The target is 2'-5' RNA ligase from Candidatus Roizmanbacteria.

Target sequence: MEAAFVILLNSDLYNYVRRLQTDICKLSGAKETLKIEPHITLKYAFNVKNIKTVEKYFDEIAKTTRPFKIEINGINLFPTQVFFVDVTKNQALTNFHLKVLRDLKEKFSVKPSEFEGKTFHFHITLAYKDIVEGAFQKIKKYLQNKKPKFRFTVKQLGLYLRLNPEENWFLYKISEAGHLKGD

Starting binder sequence: FKVYSNKPMERAKRIVDPLRKIEREFLREIRKLEKKYGKENPIVQEIKREFYRPLNRPLDKVYPGFL

Co-folded model of the target and the binder:
Amino acid sequence: MEAAFVILLNSDLYNYVRRLQTDICKLSGAKETLKIEPHITLKYAFNVKNIKTVEKYFDEIAKTTRPFKIEINGINLFPTQVFFVDVTKNQALTNFHLKVLRDLKEKFSVKPSEFEGKTFHFHITLAYKDIVEGAFQKIKKYLQNKKPKFRFTVKQLGLYLRLNPEENWFLYKISEAGHLKGD
Amino acid sequence: FKVYSNKPMERAKRIVDPLRKIEREFLREIRKLEKKYGKENPIVQEIKREFYRPLNRPLDKVYPGFL
């Protein structure tokens, strides 16, 4: 069983990203991103021994994290044929990621992936993995004039689970950030 | 477009690029079969599935889990 932590998007950004992902599928056949809701990954997949203890931890990090604003600006690439909506560098977001990495190592013996750490590049995936012959250039042409710019408050965290590698991820739990506002 | 990279991503790219080359060559041959027998031919569809089955596992390792 695997878990992952995500930042959930507000309606405007969610709809914008999902529209691009569905258009990309229509024009190119690339559809891997349609298996999961649009999101910003906070913690990449890790193995879970006990879901109840991970769920409790997930609720605690949501409870103790104040809402903060992040910026979304533009569309860029990773060298492995990954198109993404870019997240502007943000120290609160980086600190949150680093806290989660430290806590999971100390409490659950989870090692960070080689892609995680101080230089972790936050993003919203538009297309990856199933981009076949000719599709890369079609997607690039479609995206070249898209210049998304959003600002939103991180308010909701998602806990995704995957029971087996052959199964799809599912959103197991949503928790609200920053309940300290006198709920 | 900017291309964001680091050492782990460049290692992943060195694995992805040869696999993509193989995939392109395979799809070229598959299109010949699709043109001759039709895209929905059940044997052609099975050959495509069996090609992607062993390819998907290596690709899963070069992308971060839950990208």
């Amino acid at each position: 069983m695997e878990a992952a932590f995500v930042i959930l998007l507000n309606s405007d950004l969610y709809n914008y990203v999902r529209r691009l992902q569905t258009d990309i599928c229509k024009l190119s056949g690339a559809k891997e991103t349609l298996k999961i809701e649009p999101h910003i990954t906070l913690k990449y997949a890790f193995n879970v021994k006990n879901i109840k203890t991970v769920e409790k931890y997930f609720d605690e990090i949501a409870k103790t994290t104040r809402p903060f604003k992040i910026e979304i600006n533009g569309i860029n690439l990773f060298p492995t044929q990954v198109f993404f909506v870019d997240v502007t560098k943000n120290q609160a977001l980086t600190n949150f990621h680093l806290k989660v990495l430290r806590d999971l190592k100390e409490k659950f013996s989870v090692k960070p992936s080689e892609f995680e750490g101080k230089t972790f590049h936050f993003h919203i995936t538009l297309a990856y993995k199933d981009i076949v012959e000719g599709a890369f250039q079609k997607i690039k042409k479609y995206l070249q004039n898209k210049k998304p710019k959003f600002r939103f408050t991180v308010k909701q965290l998602g806990l995704y689970l995957r029971l087996n590698p052959e199964e799809n991820w599912f959103l197991y739990k949503i928790s609200e950030a920053g309940h300290l506002k006198g709920d | 477009f900017k291309v964001y990279s680091n050492k782990p991503m460049e290692r992943a790219k060195r694995i992805v690029d040869p696999l993509r080359k193989i995939e392109r060559e395979f799809l070229r041959e598959i299109r010949k079969l699709e043109k001759k027998y039709g895209k929905e031919n059940p044997i052609v569809q099975e050959i495509k599935r069996e090609f992607y089955r062993p390819l998907n596992r290596p690709l899963d390792k070069v992308y971060p889990g839950f990208l």

Every structure and binding outcome described here is computed, not measured.

What does F1Y+V3L+A12S+K13V do to the starting binder, the first parent? Predicted binding is greatly reduced, and the parent stays. In the parent, binder F1 lies against target I75, L77, K140, L143 and Q144, while binder V3 and K13 meet target P79. The variant cannot be placed reliably, so its contacts are unknown. An added hydroxyl may suit the largely nonpolar patch poorly, but any of the four mutations could be responsible.

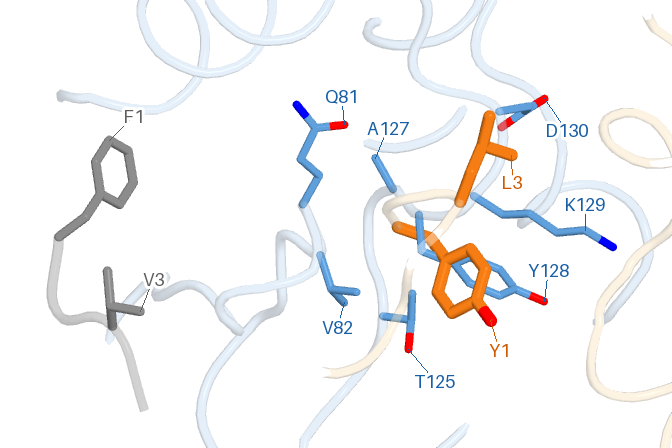
F1Y+V3L overlaid on the parent's pose near target V82, Y128 and K129, with old side chains gray, new ones orange and target residues blue. The close-ups each come from a single predicted structure, whose polar contacts are dashed; some don't hold up in repeat predictions, and the text doesn't count them.

How does F1M+P64I compare with the same parent? It comes out ahead in the prediction and becomes the new parent. The flexible binder M1 occupies much the same patch as the phenylalanine and also reaches target N76 and F83. Binder I64 rests on target A45 and W169, whereas the proline met Y44 and F115. Contacts shift along the binder's tail, and its D60 gains a salt bridge to target R162. Removing a rigid proline may let the tail settle better, though neither mutation is tested alone.

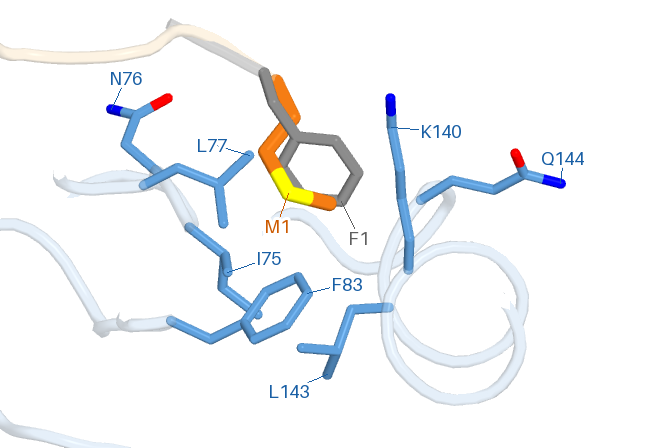
F1M among target I75, L77, F83, L143 and Q144.

What follows from K2N+S5L+K13T+G65M? This step is predicted to be strongly deleterious and is dropped. The mutated positions keep their contacts, and binder M65 adds side-chain contact with target Y44 and F115. Elsewhere, binder E10 loses target P79 and binder F66 loses target F115. These modest shifts do not readily explain so large a decline.

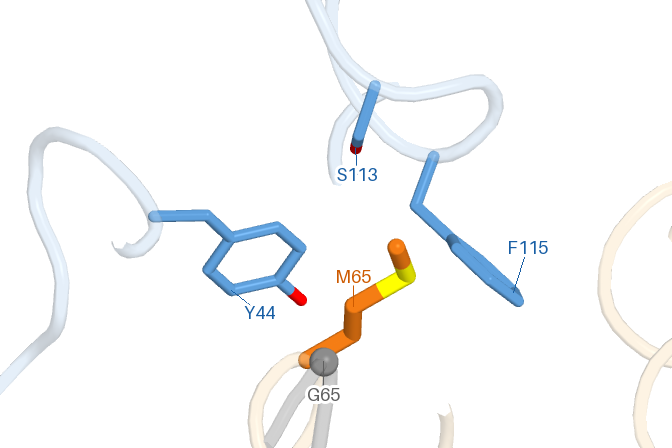
G65M beside target Y44, S113 and F115.

How does P18A+P58E+G65H+L67Q fare? Predicted binding is improved, and all four mutations pass into the parent. Binder H65 keeps the glycine's backbone hydrogen bond to target Y44 and lays its ring against Y44 and F115. Binder Q67 gives up the leucine's contacts with target I36 and H39, but retains the backbone bond to T41 and adds a hydrogen bond to Y128. Binder positions 18 and 58 make no lasting contact before or after, so the added ring and polar bond are the likelier, though unseparated, sources of the gain.

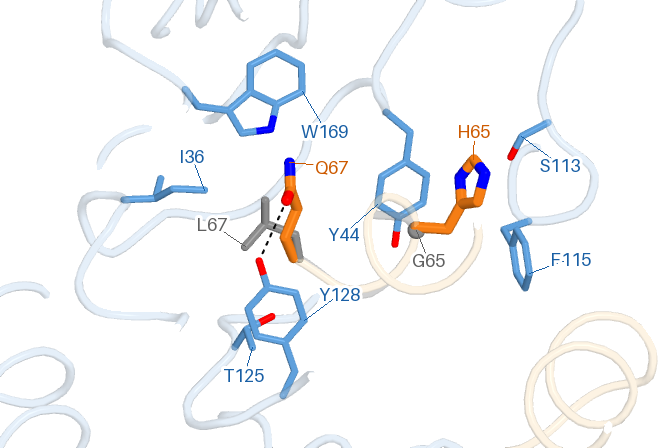
G65H+L67Q with target I36, Y44, F115 and Y128.

What is the effect of I30M+P54V? The pair is predicted to be neutral, and the parent is kept. Position 30 lies in the binder's first helix and position 54 in its second, and neither engages the target with either side chain. A salt bridge appears between binder R53 and target E166, without evident benefit.

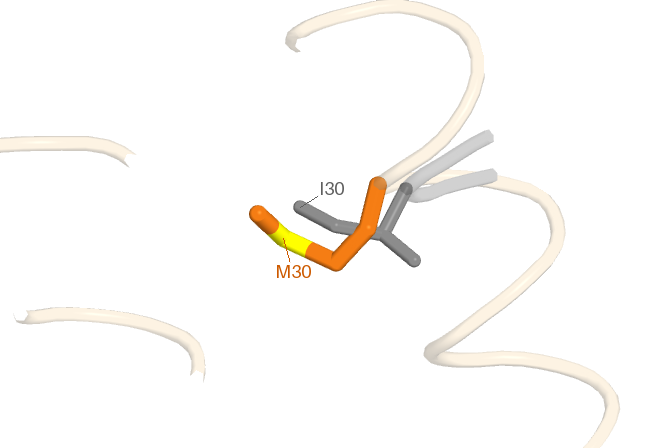
I30M, with no target residue near enough to draw.

Where does K2R+D60T leave the design? It falls far behind in the prediction and is discarded. Binder K2 holds target N76 and L77 through its backbone, which arginine could in principle also do. Binder D60 forms salt bridges with target K129 and R162, which uncharged threonine cannot. Losing the acid is therefore a plausible cause, although the variant gives no dependable pose in which to check this.

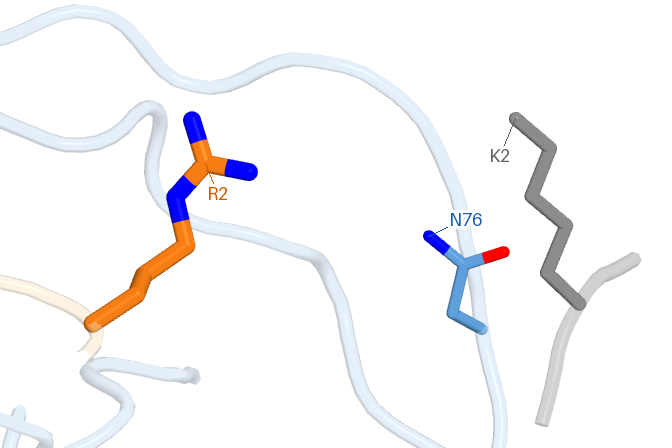
K2R overlaid on the parent's pose beside target N76.

What happens with E10D+K13E+D60E+F66E? The step is predicted to weaken binding, so the parent stands. Binder E13 and E60 preserve their predecessors' contacts, and D10 loses only a glancing touch on target P79. Binder F66 sits among target F78, T80, V82 and F115. Glutamate there keeps the backbone bonds to target H123 and T125 and adds a hydrogen bond to T80, but loses F115. Placing a charge in this largely nonpolar site may cost more than the new bond returns.

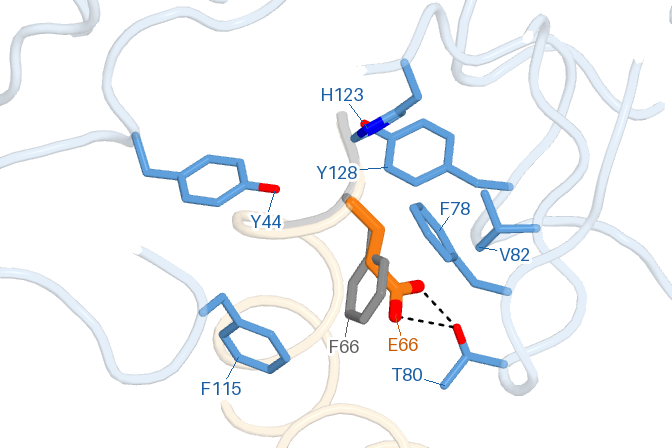
F66E among target F78, T80, V82, F115 and H123.

What comes of N6T+V62I? Predicted binding is essentially unchanged, and neither mutation is kept. Binder position 6, in the opening loop, and position 62, in the second helix, have no persistent target partner before or after. Binder Y4 gains a hydrogen bond to the backbone of target T119, with no clear effect.

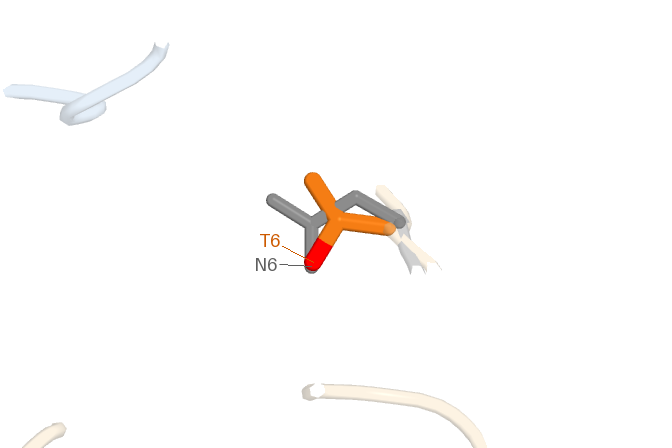
N6T, with no target residue within drawing distance.

How does the design respond to P8Y+H65W? It comes out about level in the prediction, leaving the parent in place. Binder Y8 meets target E114 and F115 just as the proline does. Binder W65 keeps the histidine's contacts with target Y44 and F115 and extends to S113, while binder I64 loses target W169. Both mutated positions seem to have room for a large ring, but the extra bulk brings no net gain.

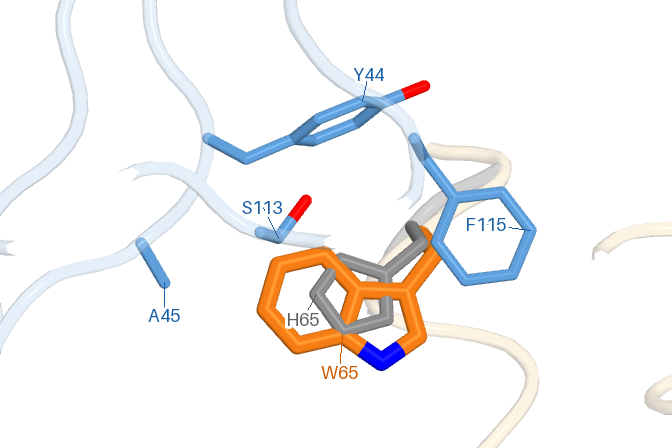
H65W beside target Y44, A45, S113 and F115.

What does M9E+A12V+K13E+Y63I do? It is predicted to weaken binding severely and is set aside. In the parent, binder M9 nestles against target F78, P79 and F115. Binder Y63 hydrogen-bonds to the backbone of target T80 and lies against T80, V82, Y128 and K129. The variant has no trustworthy placement. A charge at the nonpolar M9 site and the loss of the tyrosine's ring and hydroxyl are both credible causes.

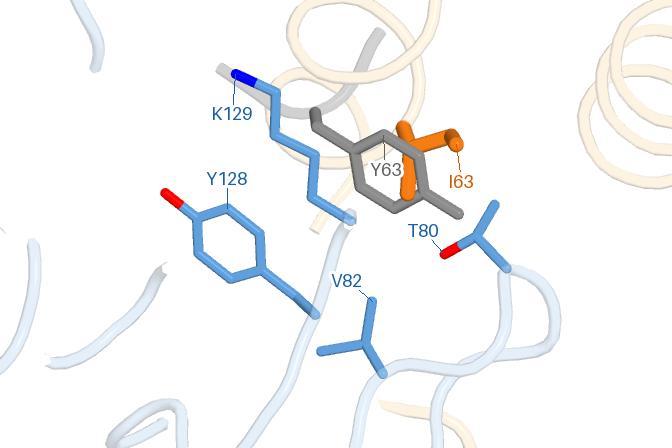
Y63I overlaid on the parent's pose with target T80, V82, Y128 and K129.

How does E10Q+I64S compare? This step is predicted to be neutral and is not carried forward. Binder position 10 only grazes target P79 with either residue. The small, polar binder S64 gives up the isoleucine's contacts with target A45 and W169 and merely brushes Y44, and binder D60 loses its bridge to target R162. These contacts thus appear dispensable, which suggests that any earlier benefit from P64I owes more to removing proline than to adding isoleucine.

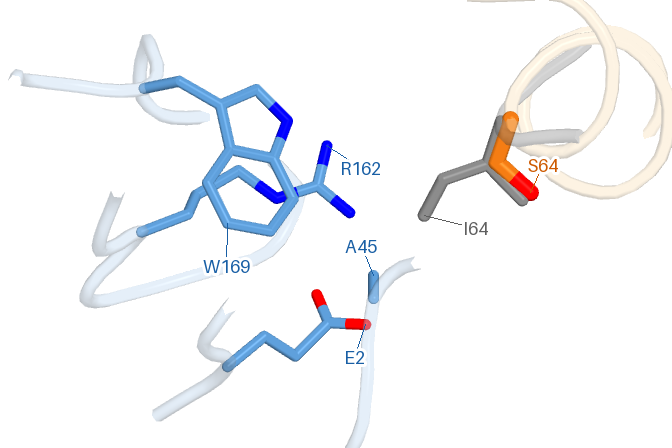
I64S near target E2, A45, R162 and W169.

What is the result of M9E+E10G+R20M+Y63W? Predicted binding is sharply reduced, and the parent remains. With no reliable model of the variant's interface, only the old contacts offer clues. Binder M9 again trades a nonpolar side chain for a charge, and methionine cannot reproduce the hydrogen bond from binder R20 to the backbone of target K129. Tryptophan at 63 is aromatic but bulkier and lacks the hydroxyl, while glycine may loosen the first helix.

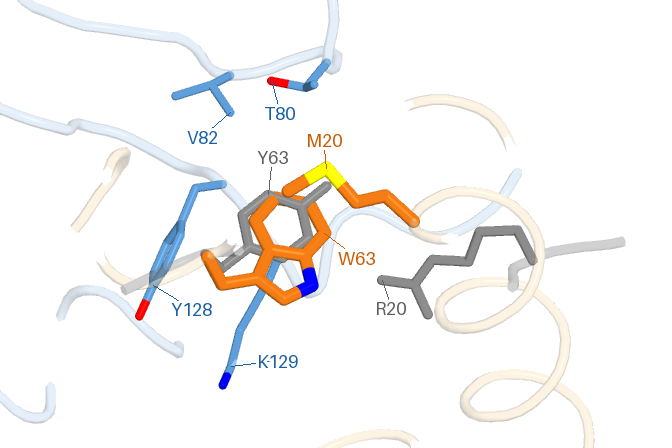
R20M+Y63W with target T80, V82, Y128 and K129.

How does Y4E+S5L+Y63K+F66R turn out? It lands far behind the parent in the prediction and is rejected. Three binder aromatics become charged at once: Y4, which leans on target F78 and H121, and Y63 and F66, which both adjoin target T80 and V82. No convincing pose emerges. The loss of so much nonpolar contact probably explains this, but the cost cannot be divided among the mutations.

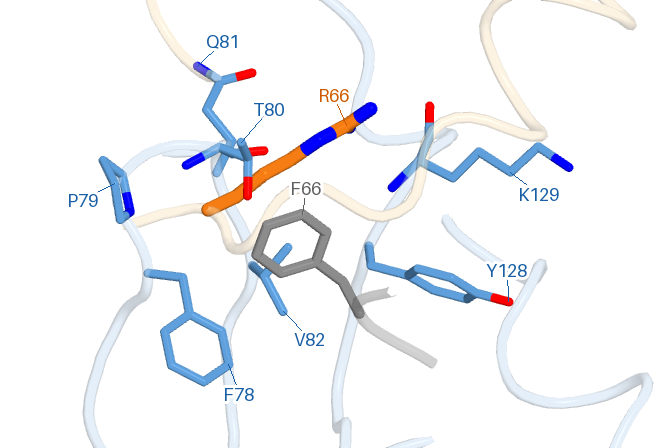
F66R overlaid on the parent's pose near target F78, T80, V82 and Y128.

What about R11L+Y63E? The pair is predicted to be highly deleterious and is not adopted. Leucine cannot make the salt bridge from binder R11 to target E114, and glutamate offers no ring to replace that of binder Y63 against target V82 and Y128. Target K129 is nearby, but an opposite charge does not appear to compensate. The variant's placement is uncertain, and either loss could matter.

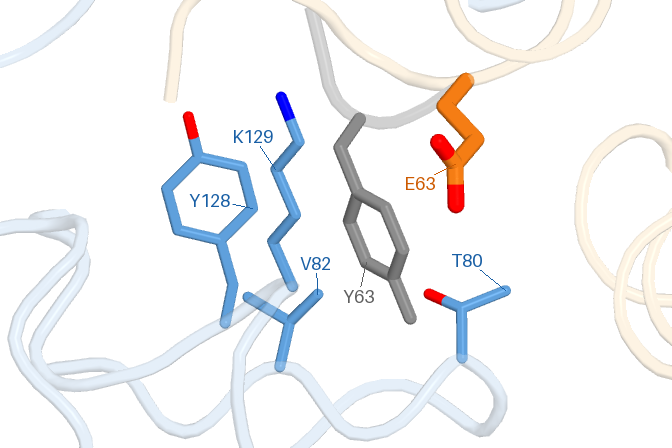
Y63E beside target T80, V82, Y128 and K129.

Where does K13L+R20Y+R57S+Y63K stand? Its predicted binding is much reduced, so the parent is retained. Binder K13 touches target P79 and binder R57 only skims target E166, whereas binder R20 and Y63 hydrogen-bond to the target backbone at K129 and T80, respectively. The variant finds no well-defined position. Disturbing those bonds and removing the flat ring at 63 is a reasonable, unproven explanation.

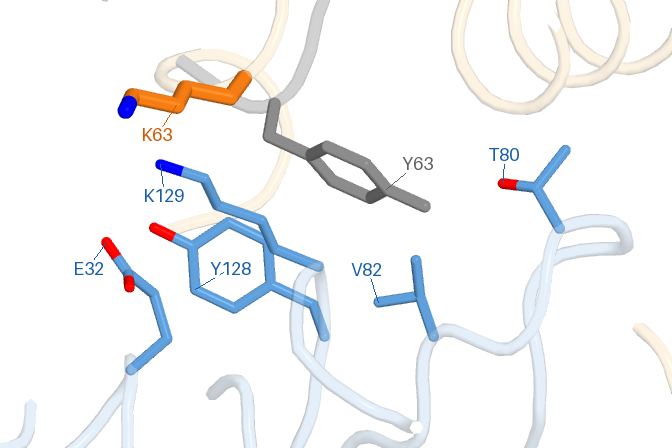
Y63K with target E32, T80, V82, Y128 and K129.

What does K2E+A12L+D60G+F66W bring? The step is predicted to weaken binding greatly and is dropped. Binder E2 and L12 keep the earlier contacts, but G60 forfeits the salt bridges to target K129 and R162. Binder W66 stays against target F78, T80 and V82, yet loses F115 and the backbone bond to H123. New contacts from binder V16 and R20 do not make up the difference. The missing acid and an oversized ring may both contribute.

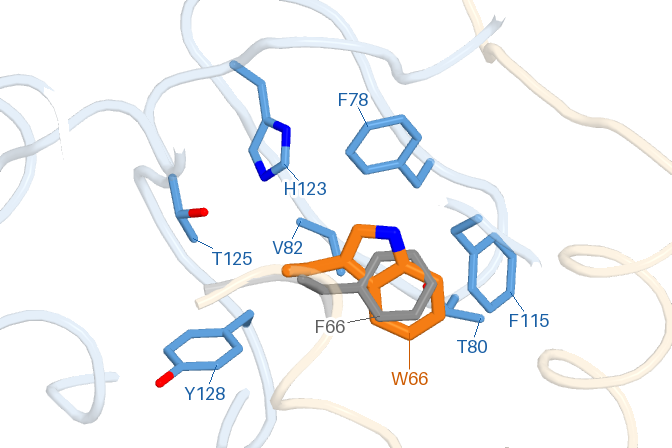
F66W among target F78, V82, F115, H123 and T125.

How does V16T+Y63P perform? It comes out far behind in the prediction, and the parent holds. Binder V16 has only marginal contact with target T80, so suspicion falls mainly on the loss of binder Y63. Proline removes both ring and hydroxyl and may also distort the second helix, although the modelled complex is too uncertain to show this.

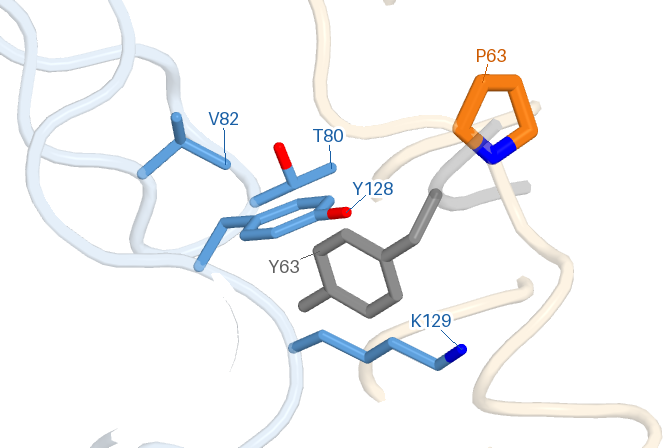
Y63P overlaid on the parent's pose with target T80, V82, Y128 and K129.

What is the effect of Y4L+R57N+D60R+F66E? Predicted binding is heavily reduced, and the mutations are discarded. Binder L4 keeps the backbone bond to target L77 and the contact with H121, but exchanges F78 for N76 and F84. Binder R60 puts a positive charge beside target K129, where the aspartate made a salt bridge. Binder E66 leaves the phenylalanine's site and only brushes target T41 and Y44, and binder I64 loses target A45 and W169. Repulsion and lost aromatic contact plausibly combine to dislodge the tail.

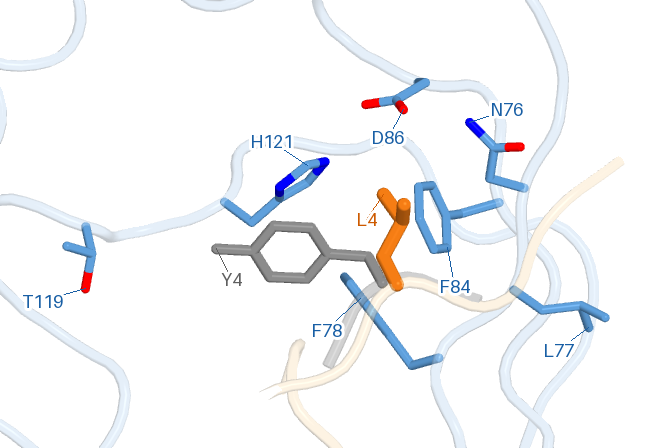
Y4L near target N76, L77, F78, F84 and H121.

The best design overall is the parent formed at the fourth step, carrying F1M+P18A+P58E+P64I+G65H+L67Q. It comes out far ahead of the starting binder in the prediction, and its interface is modelled with confidence.

Final binder sequence: MKVYSNKPMERAKRIVDALRKIEREFLREIRKLEKKYGKENPIVQEIKREFYRPLNRELDKVYIHFQ

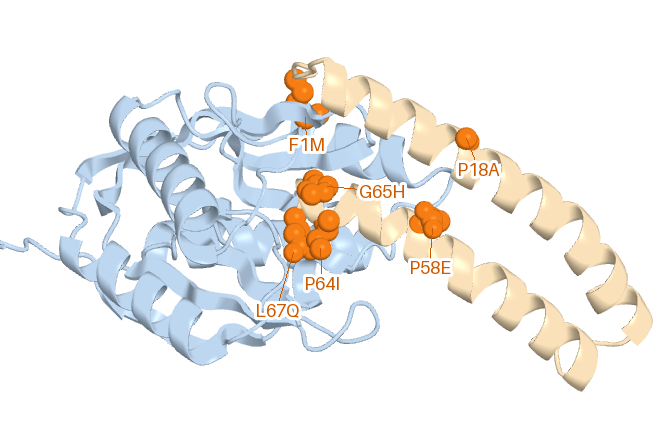
The whole final complex, with the target pale blue, the binder pale orange and side chains that differ from the start as orange spheres.

The predictions favor a binder that grips this target with both ends of its chain, though every preference is inferred from mutations made in groups. At the N-terminal end, they favor a nonpolar side chain such as methionine at position 1 against target I75, F83 and L143, and backbone hydrogen bonds from positions 2 and 4 to target L77. An aromatic Y4 and a nonpolar M9 in the binder cover target F78, while binder R11 and R20 supply polar links to target E114 and the backbone of K129.

At the C-terminal end, they favor tyrosine at binder position 63, since every variant replacing it lacks a reliable pose. They also favor an acid at 60 facing target K129, and phenylalanine at 66 among target F78, V82 and F115, with its backbone bonded to H123 and T125. A ring at 65 against target Y44 and F115 and a glutamine at 67 bonding to target Y128 complete the tail, while position 64 accepts isoleucine or serine.

The changes to avoid, going by the predictions, are charges at binder positions 4, 9, 63 and 66, and removal or reversal of the negative charge at 60. Steps that alter only positions away from the target leave predicted binding about the same, and added contacts do not by themselves make a better design.